The starting design was a nanobody of 115 residues, modelled against the DUF167 domain-containing protein of Anaerolinea thermolimosa. Every structure and binding effect described here was computed, not measured.

Target sequence: MKMRKNKASRFHDGQAGAAITVSVTQNASRNEIHAVQENGLIEVRLTEKNPGRVNEALLAFLGGILGGAAHPLEIVAGIQSSEKLVTILGLSAEQVQEKILAQIPHQ

Starting nanobody: QVQLQESGGGLVQAGGSLRLSCAASGSISSDNIMTWYRQAPGKQREWVATMFSSGRKSYASSVEGRFTLSRDNAKNTVYLQMNSLKPEDTAVYYCNLQQGFRHYWGQGTQVTVSS

Predicted structure:
Amino acid sequence: MKMRKNKASRFHDGQAGAAITVSVTQNASRNEIHAVQENGLIEVRLTEKNPGRVNEALLAFLGGILGGAAHPLEIVAGIQSSEKLVTILGLSAEQVQEKILAQIPHQ
Amino acid sequence: QVQLQESGGGLVQAGGSLRLSCAASGSISSDNIMTWYRQAPGKQREWVATMFSSGRKSYASSVEGRFTLSRDNAKNTVYLQMNSLKPEDTAVYYCNLQQGFRHYWGQGTQVTVSS
């Protein structure tokens, strides 16, 4: 019997998920997706004021948008920077785009 | 469309060096993001290093001080200079380019470090 599990959990095998880049502004009036730039950079605003807690706040906020515990998130680059790379398991880039863009108010 | 080609892998003794290249072709935006990942047999894929569109670089702690990113914009190529290589650096190395919400992957290049 062949084990499929390893292929399904990897970024390269088409089931790994997606990655997004975010730029975080803390100490904002509310948690929100403010905009998505043409290059795909997602402007996130968080109410969190403590720089030491901003990554946890970011993951909680994005987790609520992207499906909670079913789709684990990880900050894999930019831990100490406002500009961060976040990976999401179990969703395609298209699915992530749809969920993120749904958060931006219609004008 | 974007296509990526990794190169520069090979067999090297511990303490040696290799330079990996990730050449991008097609419709390349100047504000793309390039990331190196690696995967050893039987292990999960791990993040290695990222070149952000601003030019800022970030490295995994396991490679910081030994690996250096650079970019040649004229060739649309990102390099990973790997120095002081260790057997635990043995893996297939993959590059990823993000442009908008689109991600492009290369097929990978094998790096093998012998003790």

Numbering runs sequentially along each chain rather than by an antibody scheme, and residues belong to the nanobody unless assigned to the target. CDR1 placed Asp31 against target Asn39 and Ile33 against target Thr21. In CDR2, Phe52 lay across target Ala77, Glu83, Lys84 and Leu85. CDR3 contributed Gly100, Phe101 and His103, while framework residues met the target's Phe11, His12, Val76 and Ala77. Each mutant was built on the best design so far, called the parent.

## Mutant 1: Gln98Tyr

The Gln98Tyr mutant seemed, by prediction, to have lower affinity than the parent. Gln98, in CDR3, had only grazed target Ala19, Ile20, Thr21 and Leu85. With tyrosine, no reliable pose emerged. The rigid ring may have been hard to accommodate, but there were no contacts to confirm this.

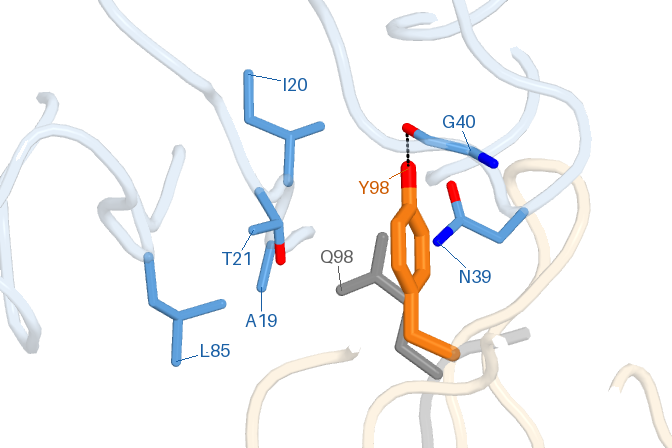
Gln98Tyr near target Ala19, Ile20, Thr21 and Leu85, with the old side chain gray, the new one orange and target residues blue. Dashes in these pictures mark polar contacts in a single prediction; a bond that most other predictions lack is treated as absent in the text.

## Mutant 2: Phe101Thr

As for Phe101Thr, it was predicted to bind more loosely than the parent. The CDR3 phenylalanine had nestled among target Ile20, Val36, Ile42, Gln97 and Ile100, a largely hydrophobic patch between strands and helix. The mutant could not be placed with confidence. Threonine was probably too small and polar to cover that surface.

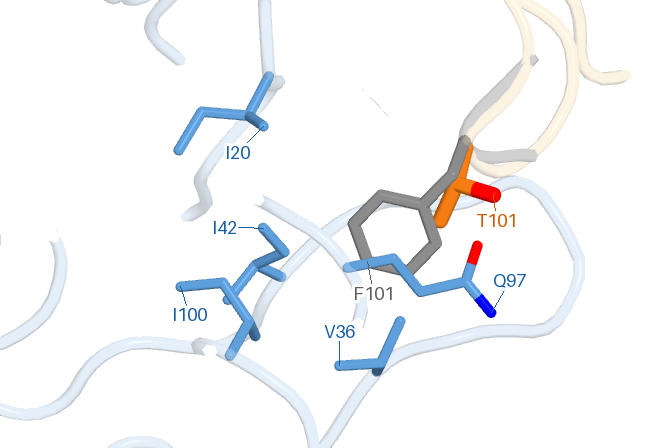
Phe101Thr laid onto the parent's pose, among target Ile20, Val36, Ile42, Gln97 and Ile100.

## Mutant 3: Gly100Tyr

The likely effect of Gly100Tyr was stronger predicted binding. Glycine had offered only a backbone hydrogen bond to target Asn39. Tyrosine kept it and added packing against target Val36, Glu38 and Gln97, presumably covering surface that glycine left bare. The pose shifted, and framework Trp105 reached target His12. This mutant became the parent.

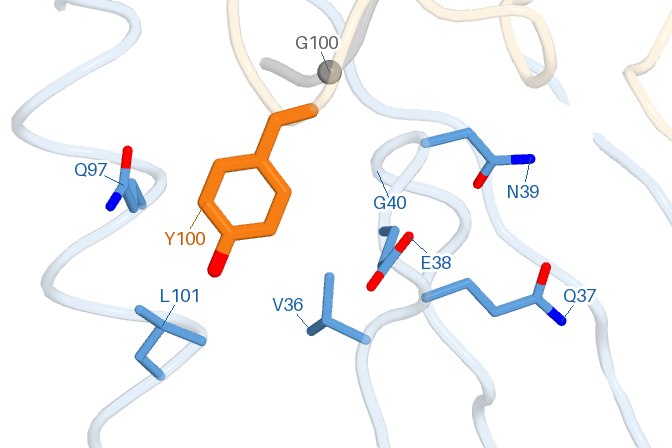
Gly100Tyr beside target Val36, Glu38, Asn39 and Gln97.

## Mutant 4: Ser58Asp

Next came Ser58Asp, which raised the computed affinity relative to the parent. At this CDR2 position, serine and aspartate both hydrogen-bonded to the backbone of target Gly78. A carboxylate can be a stronger acceptor than a hydroxyl, but the unchanged contacts did not explain the gain. Asp58 was carried forward.

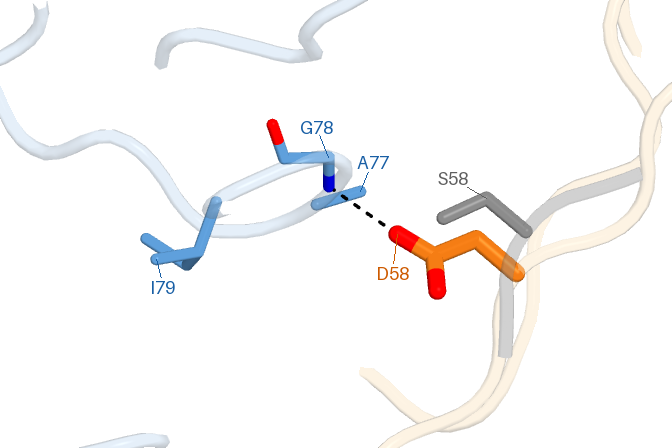
Ser58Asp near target Ala77, Gly78 and Ile79.

## Mutant 5: Gln98Met

The Gln98Met mutant was expected to bind far less avidly than the parent. Glutamine had brushed target Thr21, Asn39 and Gly40, whereas methionine packed against target Ala19, Ile20 and Thr21. The pose moved, breaking the hydrogen bonds from Asp31 and Ser53 to target Asn39 and the salt bridge from Arg56 to target Glu83. Here the new packing apparently did not repay those losses.

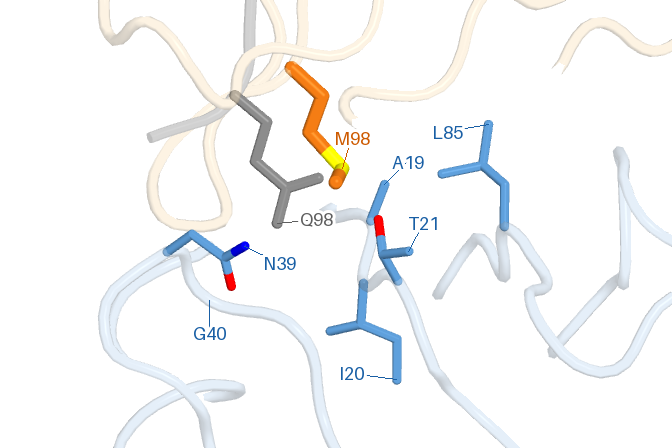
Gln98Met beside target Ala19, Ile20, Thr21, Asn39 and Gly40.

## Mutant 6: His103Ser

For His103Ser, the predicted outcome was a large loss of affinity. This CDR3 histidine had rested on target Phe11 and Ala19 and hydrogen-bonded to the latter's backbone. Serine, probably too short, made no lasting contact. Gln98 picked up a bond to the backbone of target Ala19, but Asp31 and Ser53 lost theirs to target Asn39.

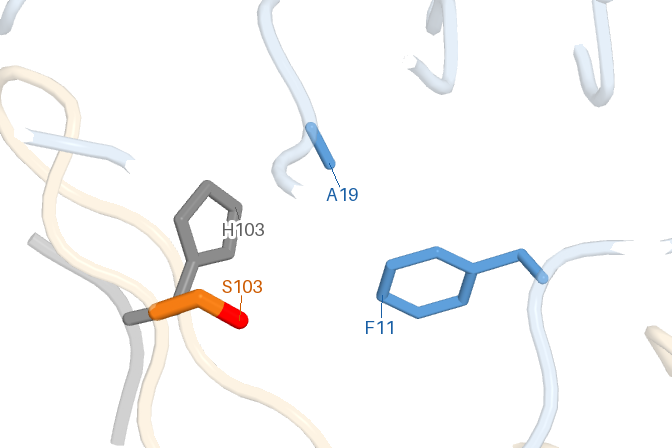
His103Ser beside target Phe11 and Ala19.

## Mutant 7: Gln98Asp

With Gln98Asp, modelled affinity appeared far lower than the parent's. Like glutamine, aspartate made only glancing contact, now with target Ala19 and Thr21. Tyr100 left target Gln97 for target Glu38 and Asn39, and the Ser53 hydrogen bond and Arg56 salt bridge disappeared. A charge with no evident partner may have been costly here.

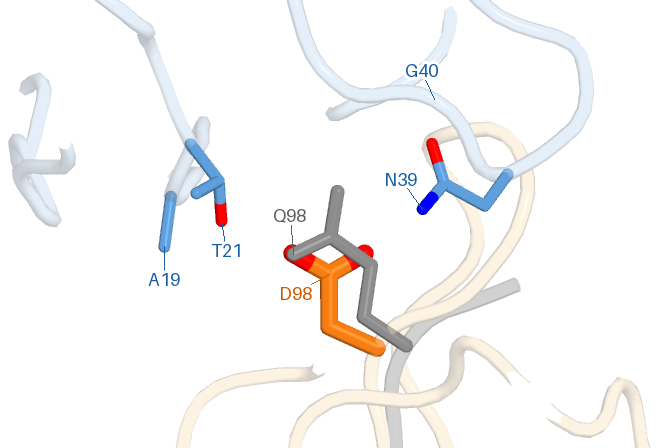
Gln98Asp near target Ala19, Thr21, Asn39 and Gly40.

## Mutant 8: Gln98Pro

Turning to Gln98Pro, the model had it binding more tightly than the parent. Proline replaced glutamine's light contacts with packing on target Gly40, whose lack of a side chain allows a close approach. In CDR1, Ser29 gained contact with target Glu38 and Asn39, and Ile33 with target Leu41, although Ser53 and Tyr100 lost their hydrogen bonds to target Asn39. Proline restricts the backbone and may have favored a useful loop shape. It was kept.

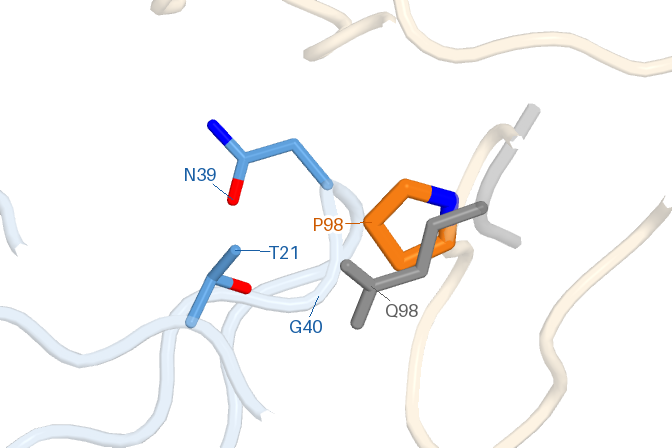
Gln98Pro beside target Thr21, Asn39 and Gly40.

## Mutant 9: Ile33Val

The expected effect of Ile33Val was much weaker binding. Isoleucine had spanned target Thr21 and Leu41, while valine, one carbon smaller, reached only the threonine. The pose shifted, and framework Arg45 and Trp47 came away from target Phe11 and Leu85, respectively. Isoleucine's extra reach may have helped to seat the whole nanobody.

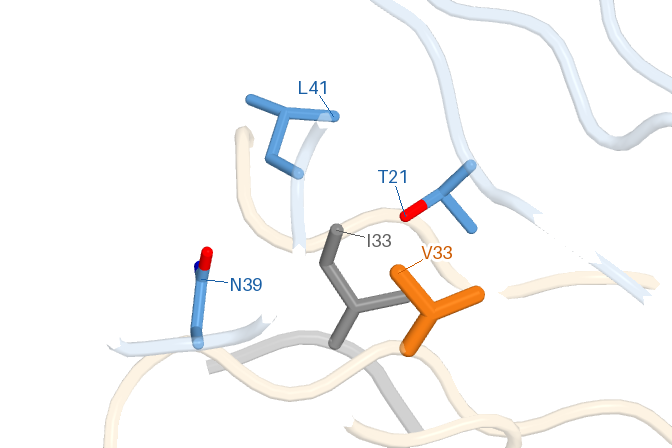
Ile33Val beside target Thr21 and Leu41.

## Mutant 10: Pro98Met/His103Ser

The pair Pro98Met/His103Ser lowered the predicted affinity sharply. Position 98 traded target Gly40 for target Ala19 and Ile20, and position 103 lost its faint touch on target Ala19. The nanobody shifted, giving up the CDR1 packing gained with proline. This mutant alone could not separate the effects of its substitutions.

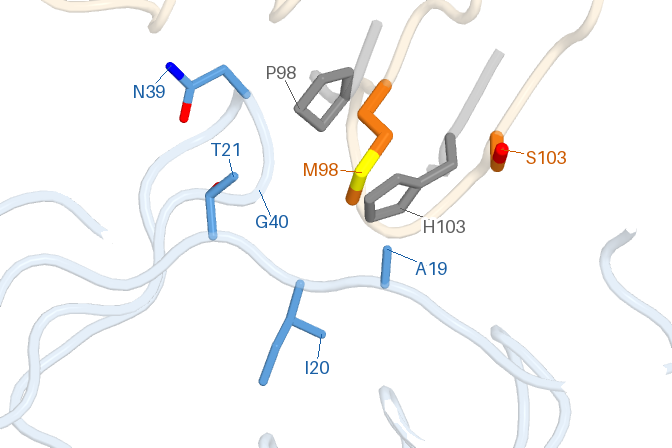
Pro98Met/His103Ser near target Ala19, Ile20 and Gly40.

## Mutant 11: Asp31Trp

Asp31Trp was predicted to bind much less avidly than the parent. Asp31 had packed on target Asn39 and made a backbone hydrogen bond to it, and tryptophan retained only the packing. In the altered pose Phe101 gained hydrophobic neighbors, but Ser29 and Ile33 lost contacts. The bulky indole probably fitted poorly against this polar target loop.

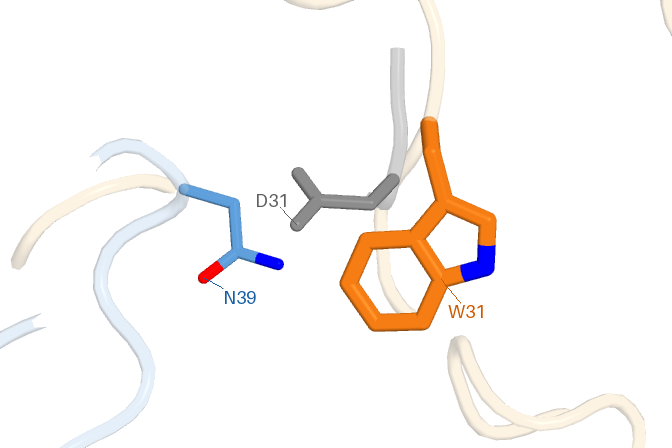
Asp31Trp beside target Asn39, with the parent laid onto the new pose.

## Mutant 12: Tyr100Ser

Tyr100Ser returned a prediction of greatly reduced affinity. In this parent, tyrosine packed on target Gln37 and Glu38 and shared a backbone hydrogen bond with the glutamate. Serine still bonded to that backbone but lost the packing, and the pose moved. Together with the glycine comparison, this suggested that the large ring mattered.

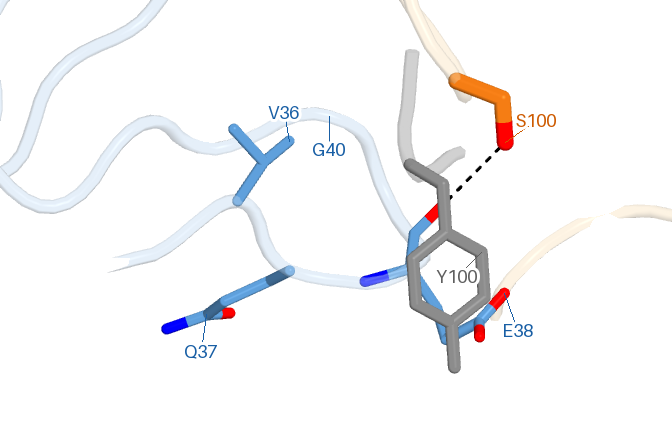
Tyr100Ser beside target Val36, Gln37 and Glu38.

## Mutant 13: Asp31Thr

Asp31Thr seemingly left the computed affinity far below the parent's. Threonine hydrogen-bonded to target Asn39, but aspartate's backbone bond and packing were gone. The pose changed, and Ile33 slipped off target Leu41. Since small and large replacements both fared poorly, the particular fit of aspartate probably counted for more than size alone.

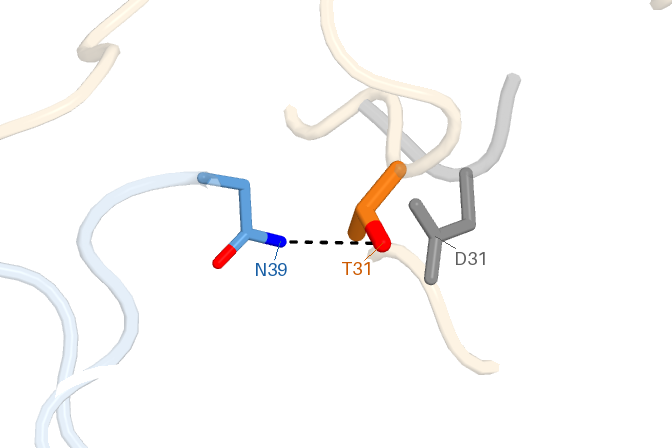
Asp31Thr beside target Asn39.

## Mutant 14: Lys57Met/Gln99Val

As for Lys57Met/Gln99Val, it bound more tightly than the parent in the prediction. Neither lysine nor methionine at CDR2 position 57 held any steady target contact, and in CDR3 valine only skimmed target Glu38, where glutamine had packed. Elsewhere, Ser53 gained a backbone hydrogen bond to target Glu83 and Phe101 reached target Ile42, while Ser29 let go. The benefit may have been indirect and could not be assigned to either substitution. Both were carried forward.

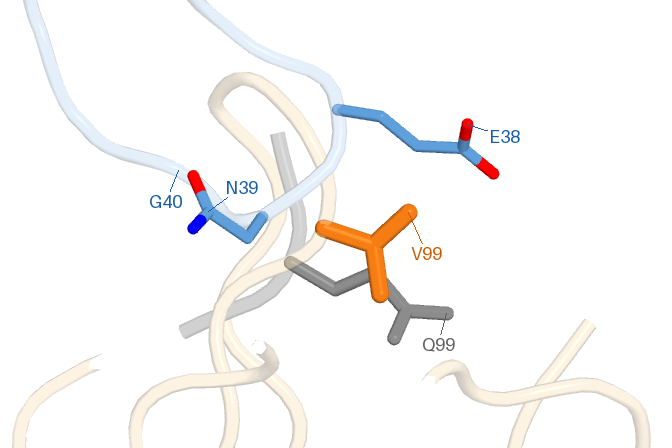
Gln99Val near target Glu38, Asn39 and Gly40.

## Mutant 15: Pro98Met/His103Ser

On the updated parent, the likely effect of Pro98Met/His103Ser was much weaker modelled binding. Methionine again moved from target Gly40 to target Ala19 and Ile20, and serine lacked histidine's slight contact with target Ala19. As the pose shifted, Asp31 lost its bond to target Asn39, Ile33 left target Leu41 and Trp47 left target Leu85.

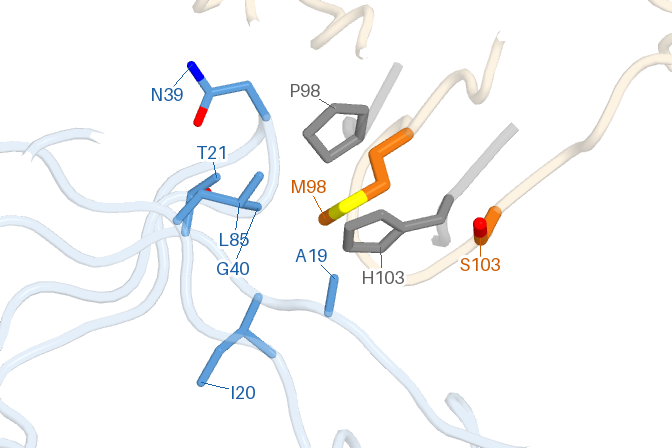
Pro98Met/His103Ser near target Ala19, Ile20, Thr21 and Gly40.

## Mutant 16: Pro98Met

Taken alone, Pro98Met neither raised nor lowered the predicted affinity appreciably. Methionine exchanged target Gly40 for target Ala19, Ile20 and Thr21. The shifted pose lost the same Asp31, Ile33 and Trp47 contacts, while Phe52 gained packing on target Thr21 and Leu85. The comparison implicated His103Ser in the preceding loss, though histidine's slight contact hardly explained why. Methionine's effect evidently depended on the parent, given its earlier cost against glutamine. Pro98 stayed.

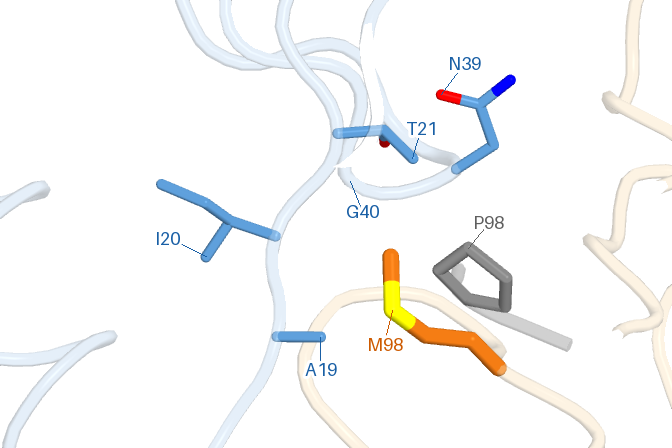
Pro98Met beside target Ala19, Ile20, Thr21 and Gly40.

## Mutant 17: Phe52His

The Phe52His mutant was expected to bind far less avidly than the parent. Phenylalanine had covered target Ala77, Gly78, Glu83 and Lys84. Histidine touched only the glutamate, and the pose moved. Even charged residues offer nonpolar stems for packing, and the smaller, more polar imidazole probably used that surface poorly.

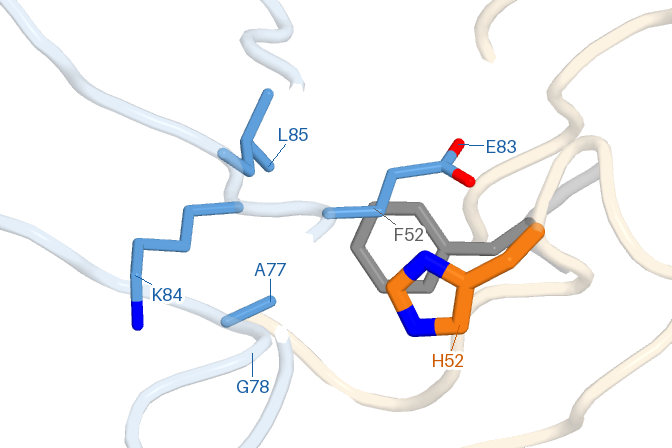
Phe52His beside target Ala77, Gly78, Glu83 and Lys84.

## Mutant 18: Gly55Arg

For Gly55Arg, the predicted outcome was essentially no change in affinity. Neither residue at this CDR2 position engaged the target steadily, which probably explained the tolerance, although Ser53 lost its backbone bond to target Glu83. The parent was retained.

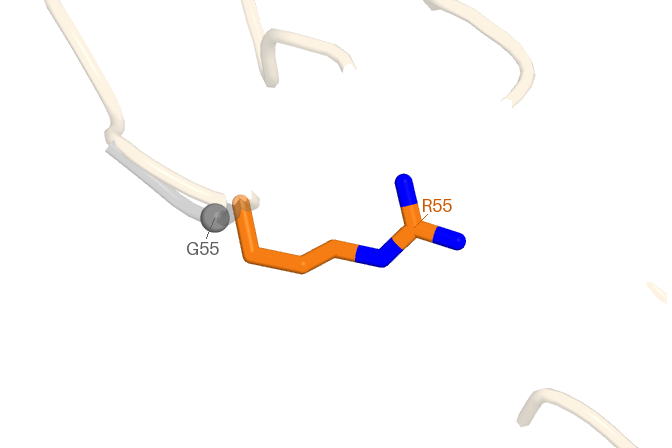
Gly55Arg, with no target residue close enough to be drawn.

## What the target favored

The best design was mutant 14, carrying Lys57Met/Ser58Asp/Gln98Pro/Gln99Val/Gly100Tyr. It was predicted to bind far better than the starting nanobody, with a confidently modelled interface.

Final nanobody: QVQLQESGGGLVQAGGSLRLSCAASGSISSDNIMTWYRQAPGKQREWVATMFSSGRMDYASSVEGRFTLSRDNAKNTVYLQMNSLKPEDTAVYYCNLPVYFRHYWGQGTQVTVSS

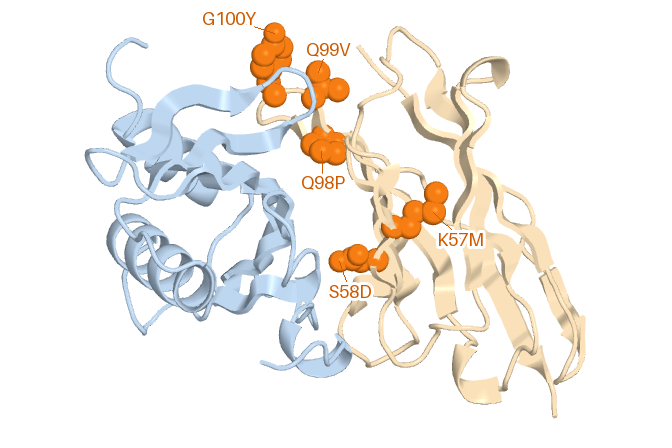
The final complex, with the target pale blue, the nanobody pale orange and side chains that differ from the start shown as orange spheres.

The predictions favored large aromatic side chains at the main packing sites: Phe101 against target Val36, Ile42, Gln97, Ile100 and Leu101, Tyr100 along target Gln37 and Glu38, and Phe52 over target Ala77, Gly78, Glu83 and Lys84. Position 33 wanted the hydrophobic reach of isoleucine to span target Thr21 and Leu41. Polar contacts surrounded this packing, with Asp31 at target Asn39, Asp58 at the backbone of target Gly78, and Ser53 and Ser54 at target Glu83. Position 98 favored proline against target Gly40, although methionine matched it in the last parent.

The substitutions to avoid, on these predictions, were smaller or more polar residues at 33, 52, 100 and 101, tryptophan or threonine at 31, tyrosine or aspartate at 98, and serine at 103. New local packing was no guarantee of better computed binding, particularly when it came with a shifted pose and lost contacts elsewhere.